Student: The target is inositol-1-monophosphatase from Thermotogota.

Target sequence: MEVICEAAVKAGKFALEKLGKIEKIDVKSHFSDVVTDVDYACQKMIVEIIKRKIPDAIFVLEEGKGGKSIPYAEKVFLIDPIDGTLNYSHSLPFFGVSIARLDKGQITEAAVYAPFSNELFYAKKGFGAFLNGKRIYNERQPSLKESLLVTGIPYDQNLFDWTFKSIYEVSKVVQEVRILGSAAVELCYVSCGRLDGYWEIGLKPWDIAAGVLIASESGIQISGIKGDFDLEKGEILASVKSIHEDLKRILGEIV

Starting minibinder: QLSKIQRDLAEYLAEYFDELWDEEDGDGDAPITLEEFIELFEESDDDDDSLLDKYFRRRRRKRR

Modelled complex:
């Protein structure tokens, strides 16, 4: 088992065991932007496990004092110890552990573990994507009206006008839109064919880096809202190819 | 003093590191006590030394 898979699974099982037993919730930049004592514990666990195999690993951590910028280096790990912390804080069992390895700015390895369903998503660049060790590839080709999309609401209310306009416009042409509360798990669901596309703005790199690699290795088309995908820009459209250009046009025309 | 979540993490890591020791370096020796591990856990600085390295160093000293 790859070290990032071991780390994701062990941290995710710890988080699942503690679901509903949180002792502390801290509010960060907004009342919708929270962190729990379990987030910090999972982060420490992941770091310790990865350091065992990769002692010179560089960590970019969502929580704590660690550096938030992504260095141009080998063995850089982006960690979101509980993606879906707001769900977690409400005991809503939809969240994942997200770990991505970057080497010189490229996402080279990824693990997302969804403990509530015991599903480990893994990818290595150029080697495909896997769910619980079985190769996954999304070959669906729905029309827009046959497609199920997922998005999220950023906590930054300056992004609300664009976000709710995007939901309105996409909802008029697709089968339905969901908001599930974990970007990492949502991208994995697109990767394995449960959803047909994902879009969001206002993201941090650790929210999506792992999911992006898993999605791209499973045949999903990845772009920005208007241009090419840029991990640090915090904007993404990920979908099956049959609907991608139409979605990109629709989203790109929103002002 | 450690919170309940921190103590649960320490117990989890102690068990995990003991399993790694037994797989890689173990010869049936006894693990360090939970109290000894908590001392290492409380001394740990996330940026400097890994807790696992401290655990293995402690196990090696006690093996002698």

All structures and binding outcomes here come from computation rather than experiment.

What does the binder mutation Lys4→Pro do?

Tutor: It is predicted to be tolerated. Lys4, near the start of the binder's first helix, only grazes the target's Glu23, and proline rests against that same residue. Helices often accept proline in their first turn, which may explain the small effect. The starting design remains the running best.

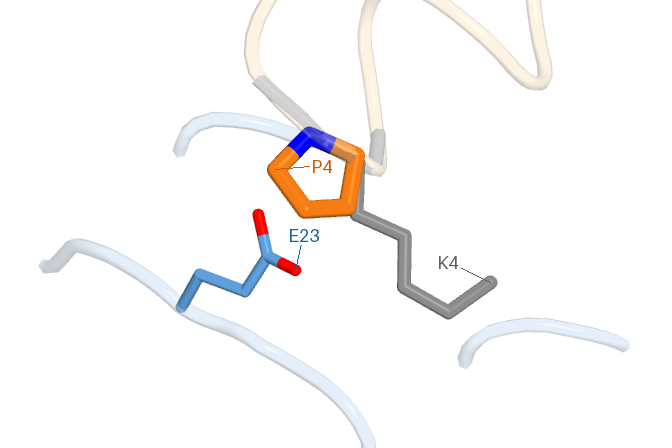
Lys4→Pro beside the target's Glu23, with the old side chain gray, the new one orange and target residues blue. Dashes in these pictures mark polar contacts in a single prediction; the text follows the consensus of the predictions, so the two can differ.

Student: What about Ala14→Leu/Leu20→Glu, both in the first helix?

Tutor: Predicted binding is stronger, and this becomes the running best. Binder position 14 makes no lasting target contact with either side chain. Leu20 lies against the target's Arg52, and glutamate keeps that contact while adding a salt bridge. The charge pairing is a plausible cause, though the two mutations are not separated.

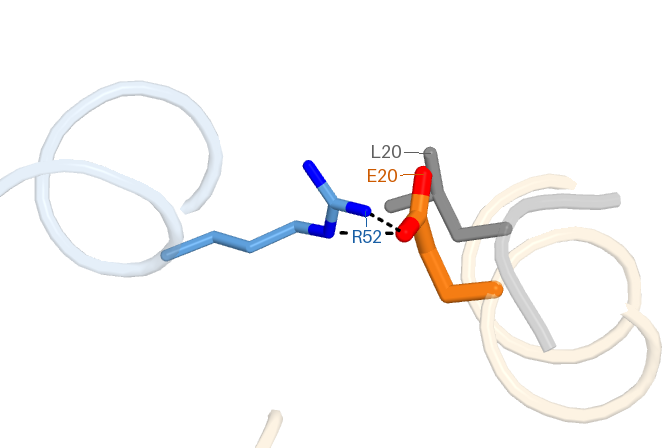
Leu20→Glu with the target's Arg52.

Student: With those carried forward, how does Leu13→Tyr fare?

Tutor: It is predicted to be severely damaging. Leu13, in the first helix, packs against the target's Met45, whereas the tyrosine variant has no reliably modelled binding arrangement. A bulky ring with a hydroxyl may not fit where leucine does. Leucine stays.

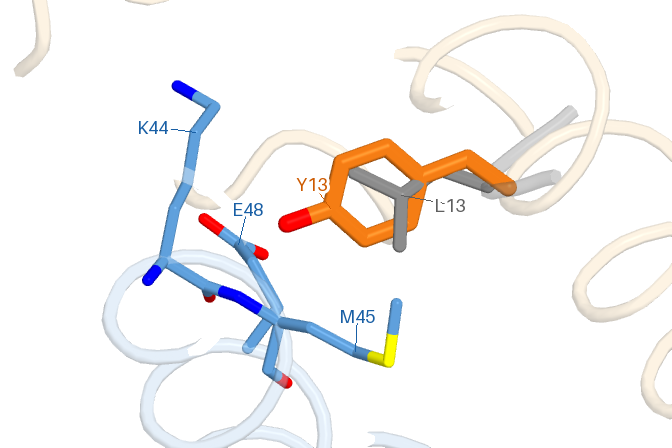
Leu13→Tyr with the target's Lys44, Met45 and Glu48.

Student: And Glu24→Gln, farther along that helix?

Tutor: Predicted binding is essentially unchanged. In the running best, Glu24 only brushes the target's Arg52, and neutral glutamine has no steady partner. There seems to be little to lose here in this design. The mutation is not kept.

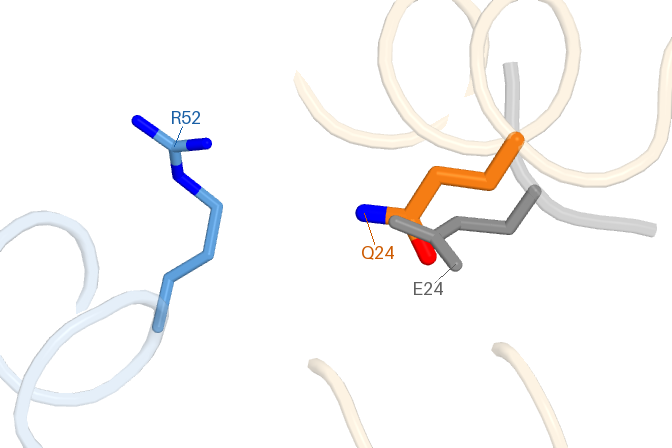
Glu24→Gln near the target's Arg52.

Student: What happens with Ile5→Leu?

Tutor: That is expected to hurt, so isoleucine stays. Both side chains, early in the first helix, touch the target's Phe14, Lys18, Asp37 and Val38, so the contacts alone don't explain the loss. Isoleucine branches closer to the backbone and may fill this patch more snugly.

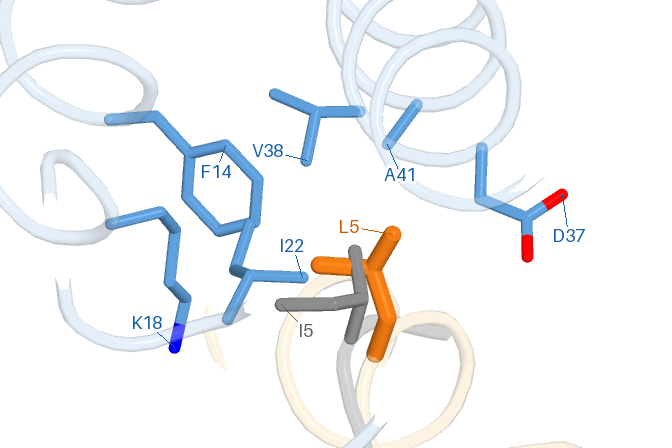
Ile5→Leu among the target's Phe14, Lys18, Ile22, Asp37, Val38 and Ala41.

Student: How about Tyr16→Arg?

Tutor: Predicted binding is much weaker, and the mutation is dropped. From the first helix, Tyr16 hydrogen-bonds to the target's Glu6 and lies against its Lys10 and Ile49. With arginine, the binder cannot be placed with confidence. Arginine could in principle pair with Glu6, but it gives up the ring and probably brings positive charge close to Lys10.

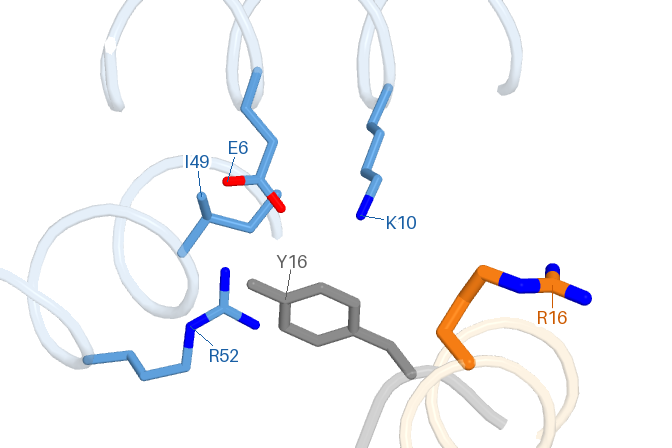
Tyr16→Arg with the target's Glu6, Lys10, Ile49 and Arg52.

Student: What does Tyr12→Ile do, one turn earlier?

Tutor: It is predicted to be tolerated, leaving the running best as it is. Tyr12 contacts the target's Met45, while isoleucine reaches both Met45 and Phe14. Meanwhile the binder's Asp8 loses touch with Phe14, and its Lys4 comes near the target's similarly charged Lys18. These gains and losses may cancel.

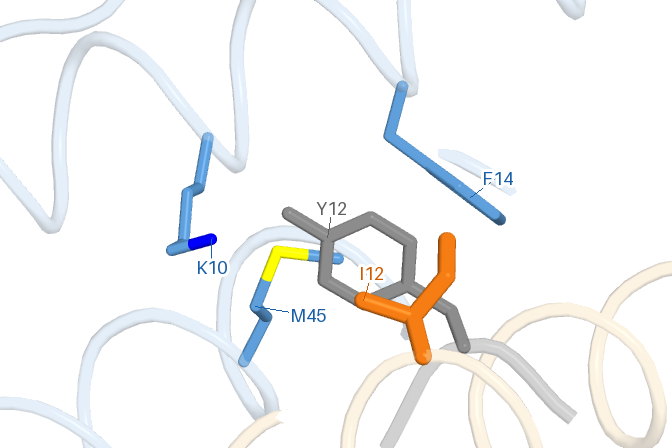
Tyr12→Ile with the target's Lys10, Phe14 and Met45.

Student: And Leu9→Phe?

Tutor: This is predicted to impair binding, and leucine is retained. Leu9, also in the first helix, sits against the target's Ala41, Lys44 and Met45. Phenylalanine keeps those and adds Phe14, while the binder's Tyr12 and Glu19 gain polar contacts with the target's Lys10. However, the binder's Asp8 leaves Phe14, and its Ser44 loses a hydrogen bond to the target's Lys44. The larger ring may shift the binder into a poorer fit despite the extra contacts.

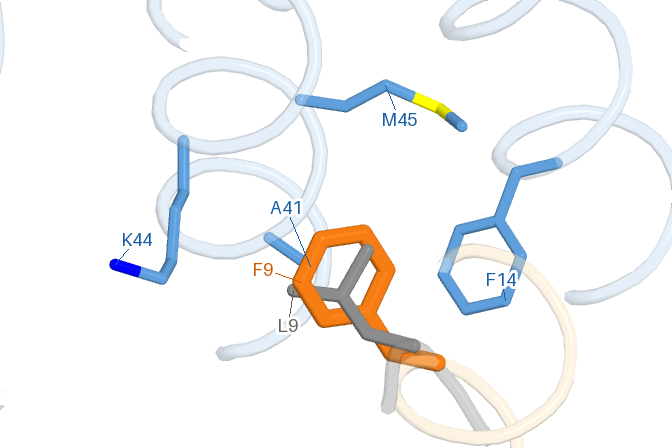
Leu9→Phe with the target's Phe14, Ala41, Lys44 and Met45.

Student: What about Leu13→Arg?

Tutor: It is expected to hurt badly and is discarded. Leucine's contact with the target's Met45 gives way to an uncertain placement of the whole binder. Arginine and tyrosine are both larger and more polar than leucine, suggesting that this site prefers a compact, nonpolar side chain.

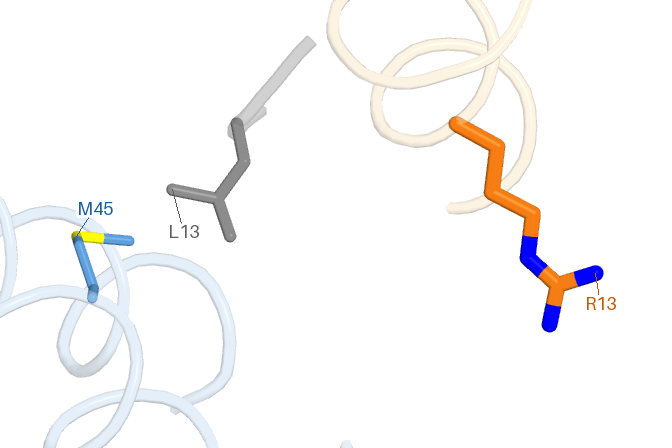
Leu13→Arg, overlaid on the earlier design's pose, with the target's Met45.

Student: How does Glu20→Asp/Phe41→Met come out?

Tutor: Predicted binding stays about level, so neither is kept. The shorter aspartate preserves the packing and salt bridge with the target's Arg52. Phe41, in the binder's second helix, leans on the target's Lys44, a contact methionine does not maintain. The binder's Tyr16 trades its contact with the target's Lys10 for a backbone hydrogen bond with Arg52, and the binder's Lys4 nears the target's Lys18. Either acid seems workable at position 20, although opposing effects could be hidden in the pair.

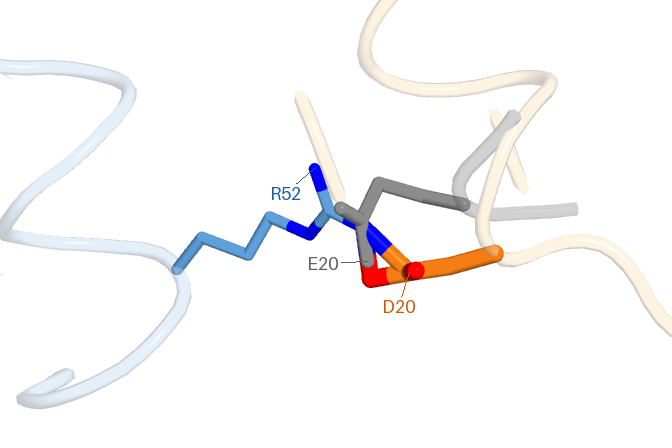
Glu20→Asp with the target's Arg52.

Student: And Ile5→Glu/Phe41→Tyr?

Tutor: Together they are predicted to diminish binding sharply, and both are dropped. No dependable complex emerges to compare with Ile5's contacts around the target's Phe14 and Val38, or Phe41's with its Lys44. I suspect the glutamate, which puts a negative charge on a partly hydrophobic patch near the target's Asp37, but neither mutation is tested alone.

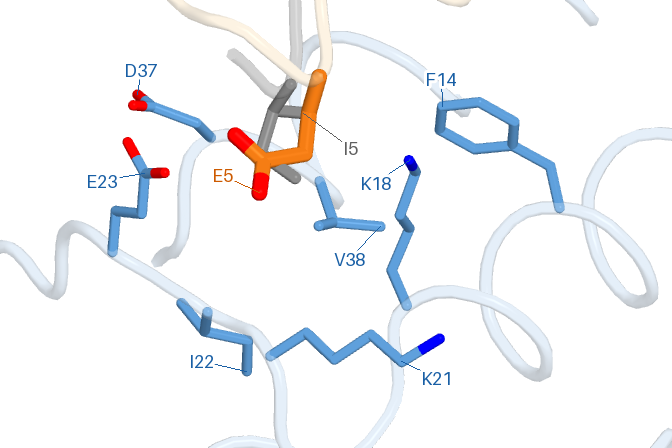
Ile5→Glu with the target's Phe14, Lys18, Lys21, Ile22, Glu23, Asp37 and Val38.

Student: What does Leu52→Val do in the binder's third helix?

Tutor: It is predicted to boost binding greatly, giving a new running best. Leu52 rests on the target's Arg52. Valine keeps that contact, adds the target's Lys51 and makes a backbone hydrogen bond to its Glu48. The binder's Phe56 also reaches Arg52, although its Tyr16 loses the hydrogen bond to the target's Glu6. The shorter side chain probably lets this helix settle closer.

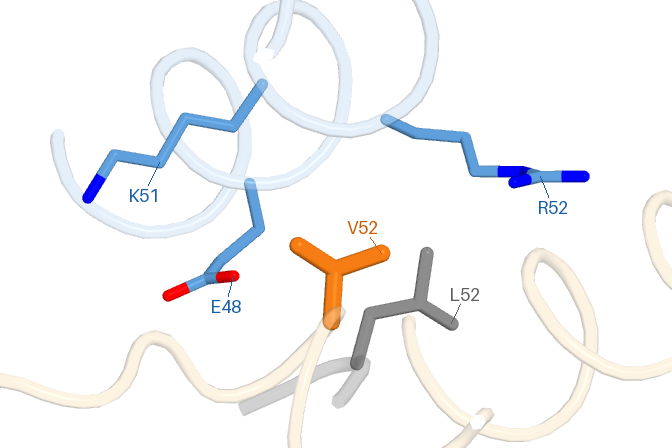
Leu52→Val with the target's Glu48, Lys51 and Arg52.

Student: With valine in place, what about Phe17→Ile?

Tutor: Predicted binding is far weaker, so phenylalanine stays. The binder's Phe17, in the first helix, scarcely meets the target's Glu48, and isoleucine makes no persistent contact. Yet the binder's Val52 loses both its hydrogen bond to Glu48 and its packing against the target's Lys51. The ring may support the third helix from within the binder.

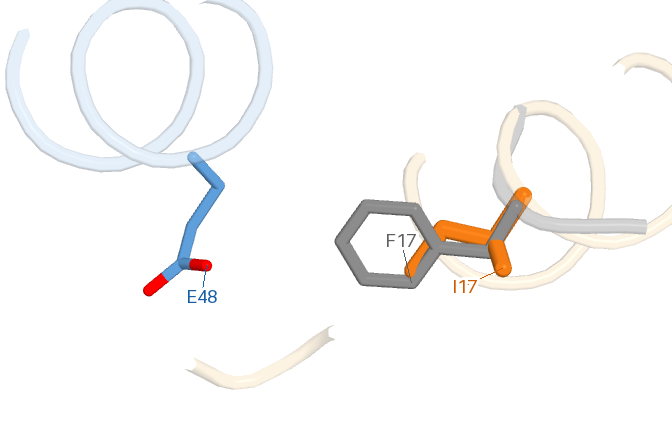
Phe17→Ile near the target's Glu48.

Student: And Tyr12→Gly?

Tutor: It is predicted to be highly damaging and is not carried forward. In this running best, Tyr12 covers the target's Phe14 and Met45 and hydrogen-bonds to its Glu17. Glycine does none of that. The binder's Leu9, Tyr16 and Glu20 pick up other contacts, but its Glu20 and Glu24 lose their salt bridges to the target's Arg52. Glycine likely leaves a gap and may also loosen the helix.

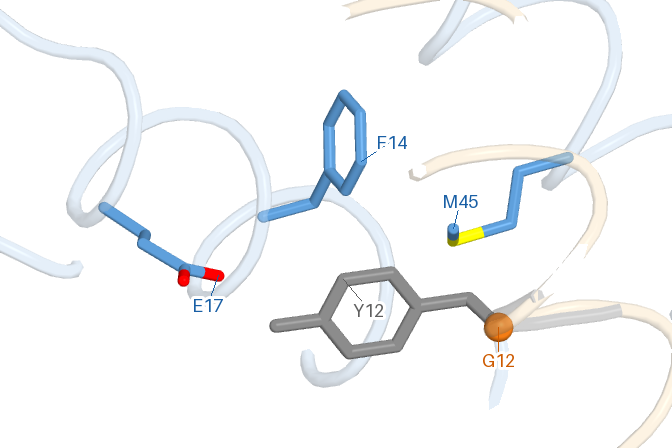
Tyr12→Gly with the target's Phe14, Glu17 and Met45.

Student: How does Leu51→Arg fare in the third helix?

Tutor: This is expected to hurt a great deal, so leucine remains. The binder's Leu51 packs against the target's Glu48 and hydrogen-bonds to it through the backbone. Arginine might seem a natural partner for glutamate, but no trustworthy binding arrangement is found. Its length, or its charge near the target's Lys44, could be the obstacle.

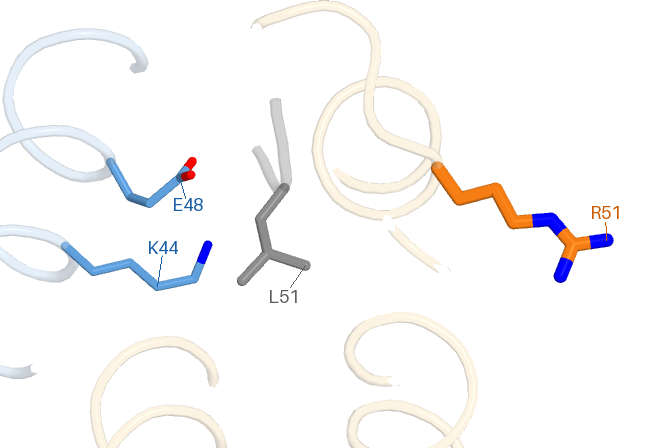
Leu51→Arg, superimposed on the earlier design's pose, with the target's Lys44 and Glu48.

Student: What about Leu51→Phe?

Tutor: That is predicted to impair binding severely and is also dropped. Phenylalanine retains both interactions with the target's Glu48 and adds contact with its Lys44, but the binder's Ser44 loses its hydrogen bond to that lysine. Since charged and uncharged replacements both do poorly, limited room is the simpler inference.

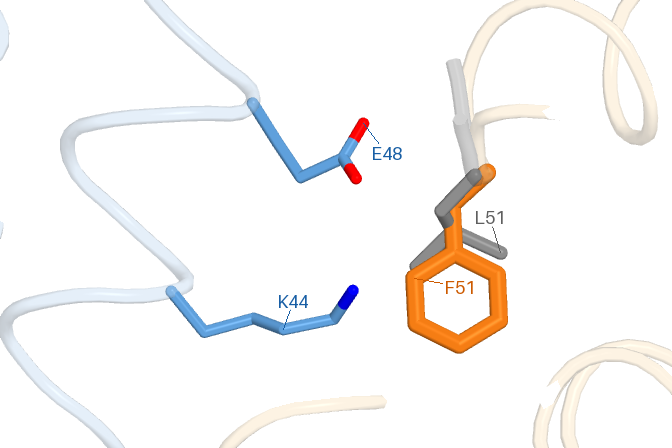
Leu51→Phe with the target's Lys44 and Glu48.

Student: What does Tyr12→Ile do now that the binder has Val52?

Tutor: Here it is predicted to improve binding, and it joins the running best. Isoleucine keeps the packing against the target's Phe14 and Met45 without the hydrogen bond to its Glu17. The binder's Asp8 loses contact with Phe14, while its Glu20 no longer sits near the target's Glu6, possibly easing repulsion. The contacts don't fully explain the gain, but the earlier neutral result suggests that this mutation's value depends on the rest of the design.

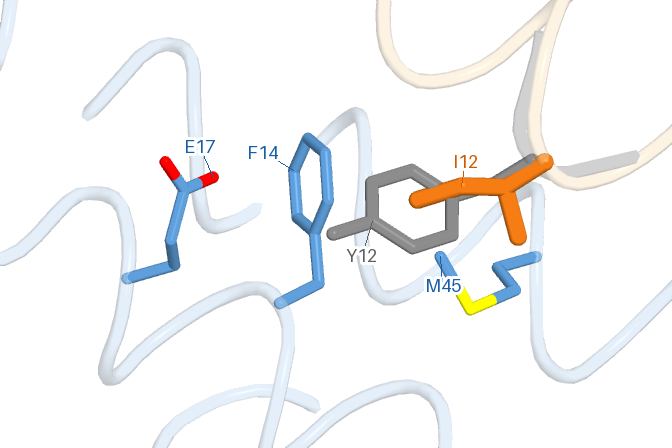
Tyr12→Ile with the target's Phe14, Glu17 and Met45.

Student: And Leu9→Phe/Ile12→Met?

Tutor: Predicted binding is much weaker, and neither is kept. Leu9 and Ile12 share the target's Met45, with Leu9 also touching its Ala41 and Lys44, and Ile12 its Phe14. The variant's placement is too uncertain to assign new contacts. Phe9 was unfavorable alone in an earlier design, so crowding is plausible, but methionine's share is unknown.

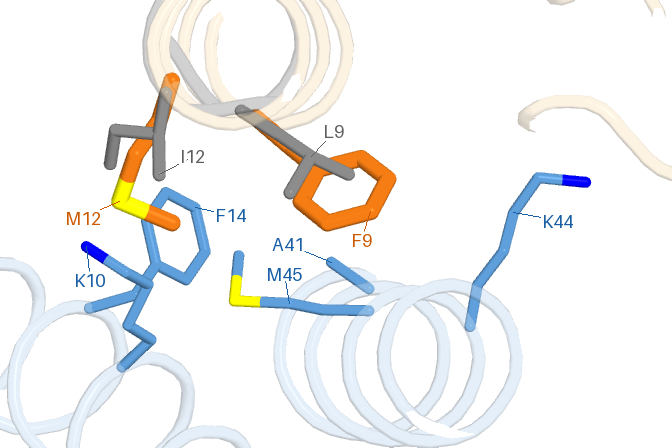
Leu9→Phe/Ile12→Met with the target's Lys10, Phe14, Ala41, Lys44 and Met45.

Student: Which design is best overall?

Tutor: The one carrying Tyr12→Ile/Ala14→Leu/Leu20→Glu/Leu52→Val. Its predicted binding is far stronger than the starting design's, and its interface is modelled with confidence.

Final sequence: QLSKIQRDLAEILLEYFDEEWDEEDGDGDAPITLEEFIELFEESDDDDDSLVDKYFRRRRRKRR

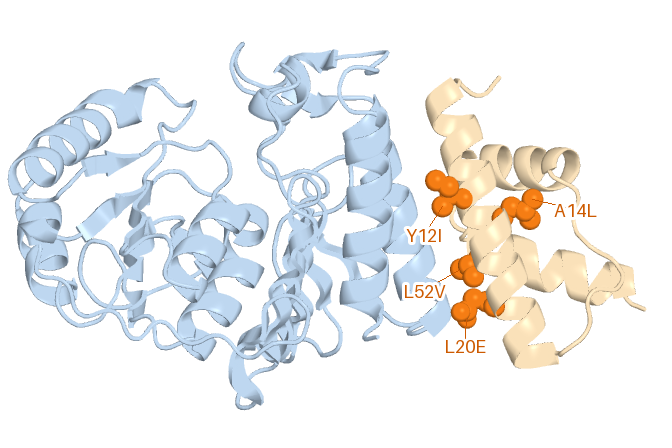
The final complex, with the target pale blue, the binder pale orange and side chains that differ from the start as orange spheres.

Student: So what does this target want from a binder?

Tutor: The predictions favor a stripe of aliphatic side chains along the binder's first helix. Ile5 meets the target's Phe14 and Lys18, while Leu9, Ile12 and Leu13 gather around its Met45. Beside them, the binder's Tyr16 lays its ring against the target's Lys10 and Ile49. The binder's Phe17 appears worth keeping as internal support.

Around that stripe, the modelled interface pairs acids with the target's basic residues: Asp8 with Lys18, Glu20 with Arg52 and Lys53, Glu24 with Arg52, and Asp45 with Lys44. The evidence for these is thinner, and neutralizing Glu24 made little difference when tried. In the third helix, the predictions favor leucine at binder position 51 and the smaller valine at 52, both with backbone hydrogen bonds to the target's Glu48.

They argue against larger side chains at binder positions 9, 13 and 51, arginine at 13, 16 or 51, glycine at 12, and leucine or probably glutamate at 5. Close fit appears to matter more to predicted binding than simply adding contacts.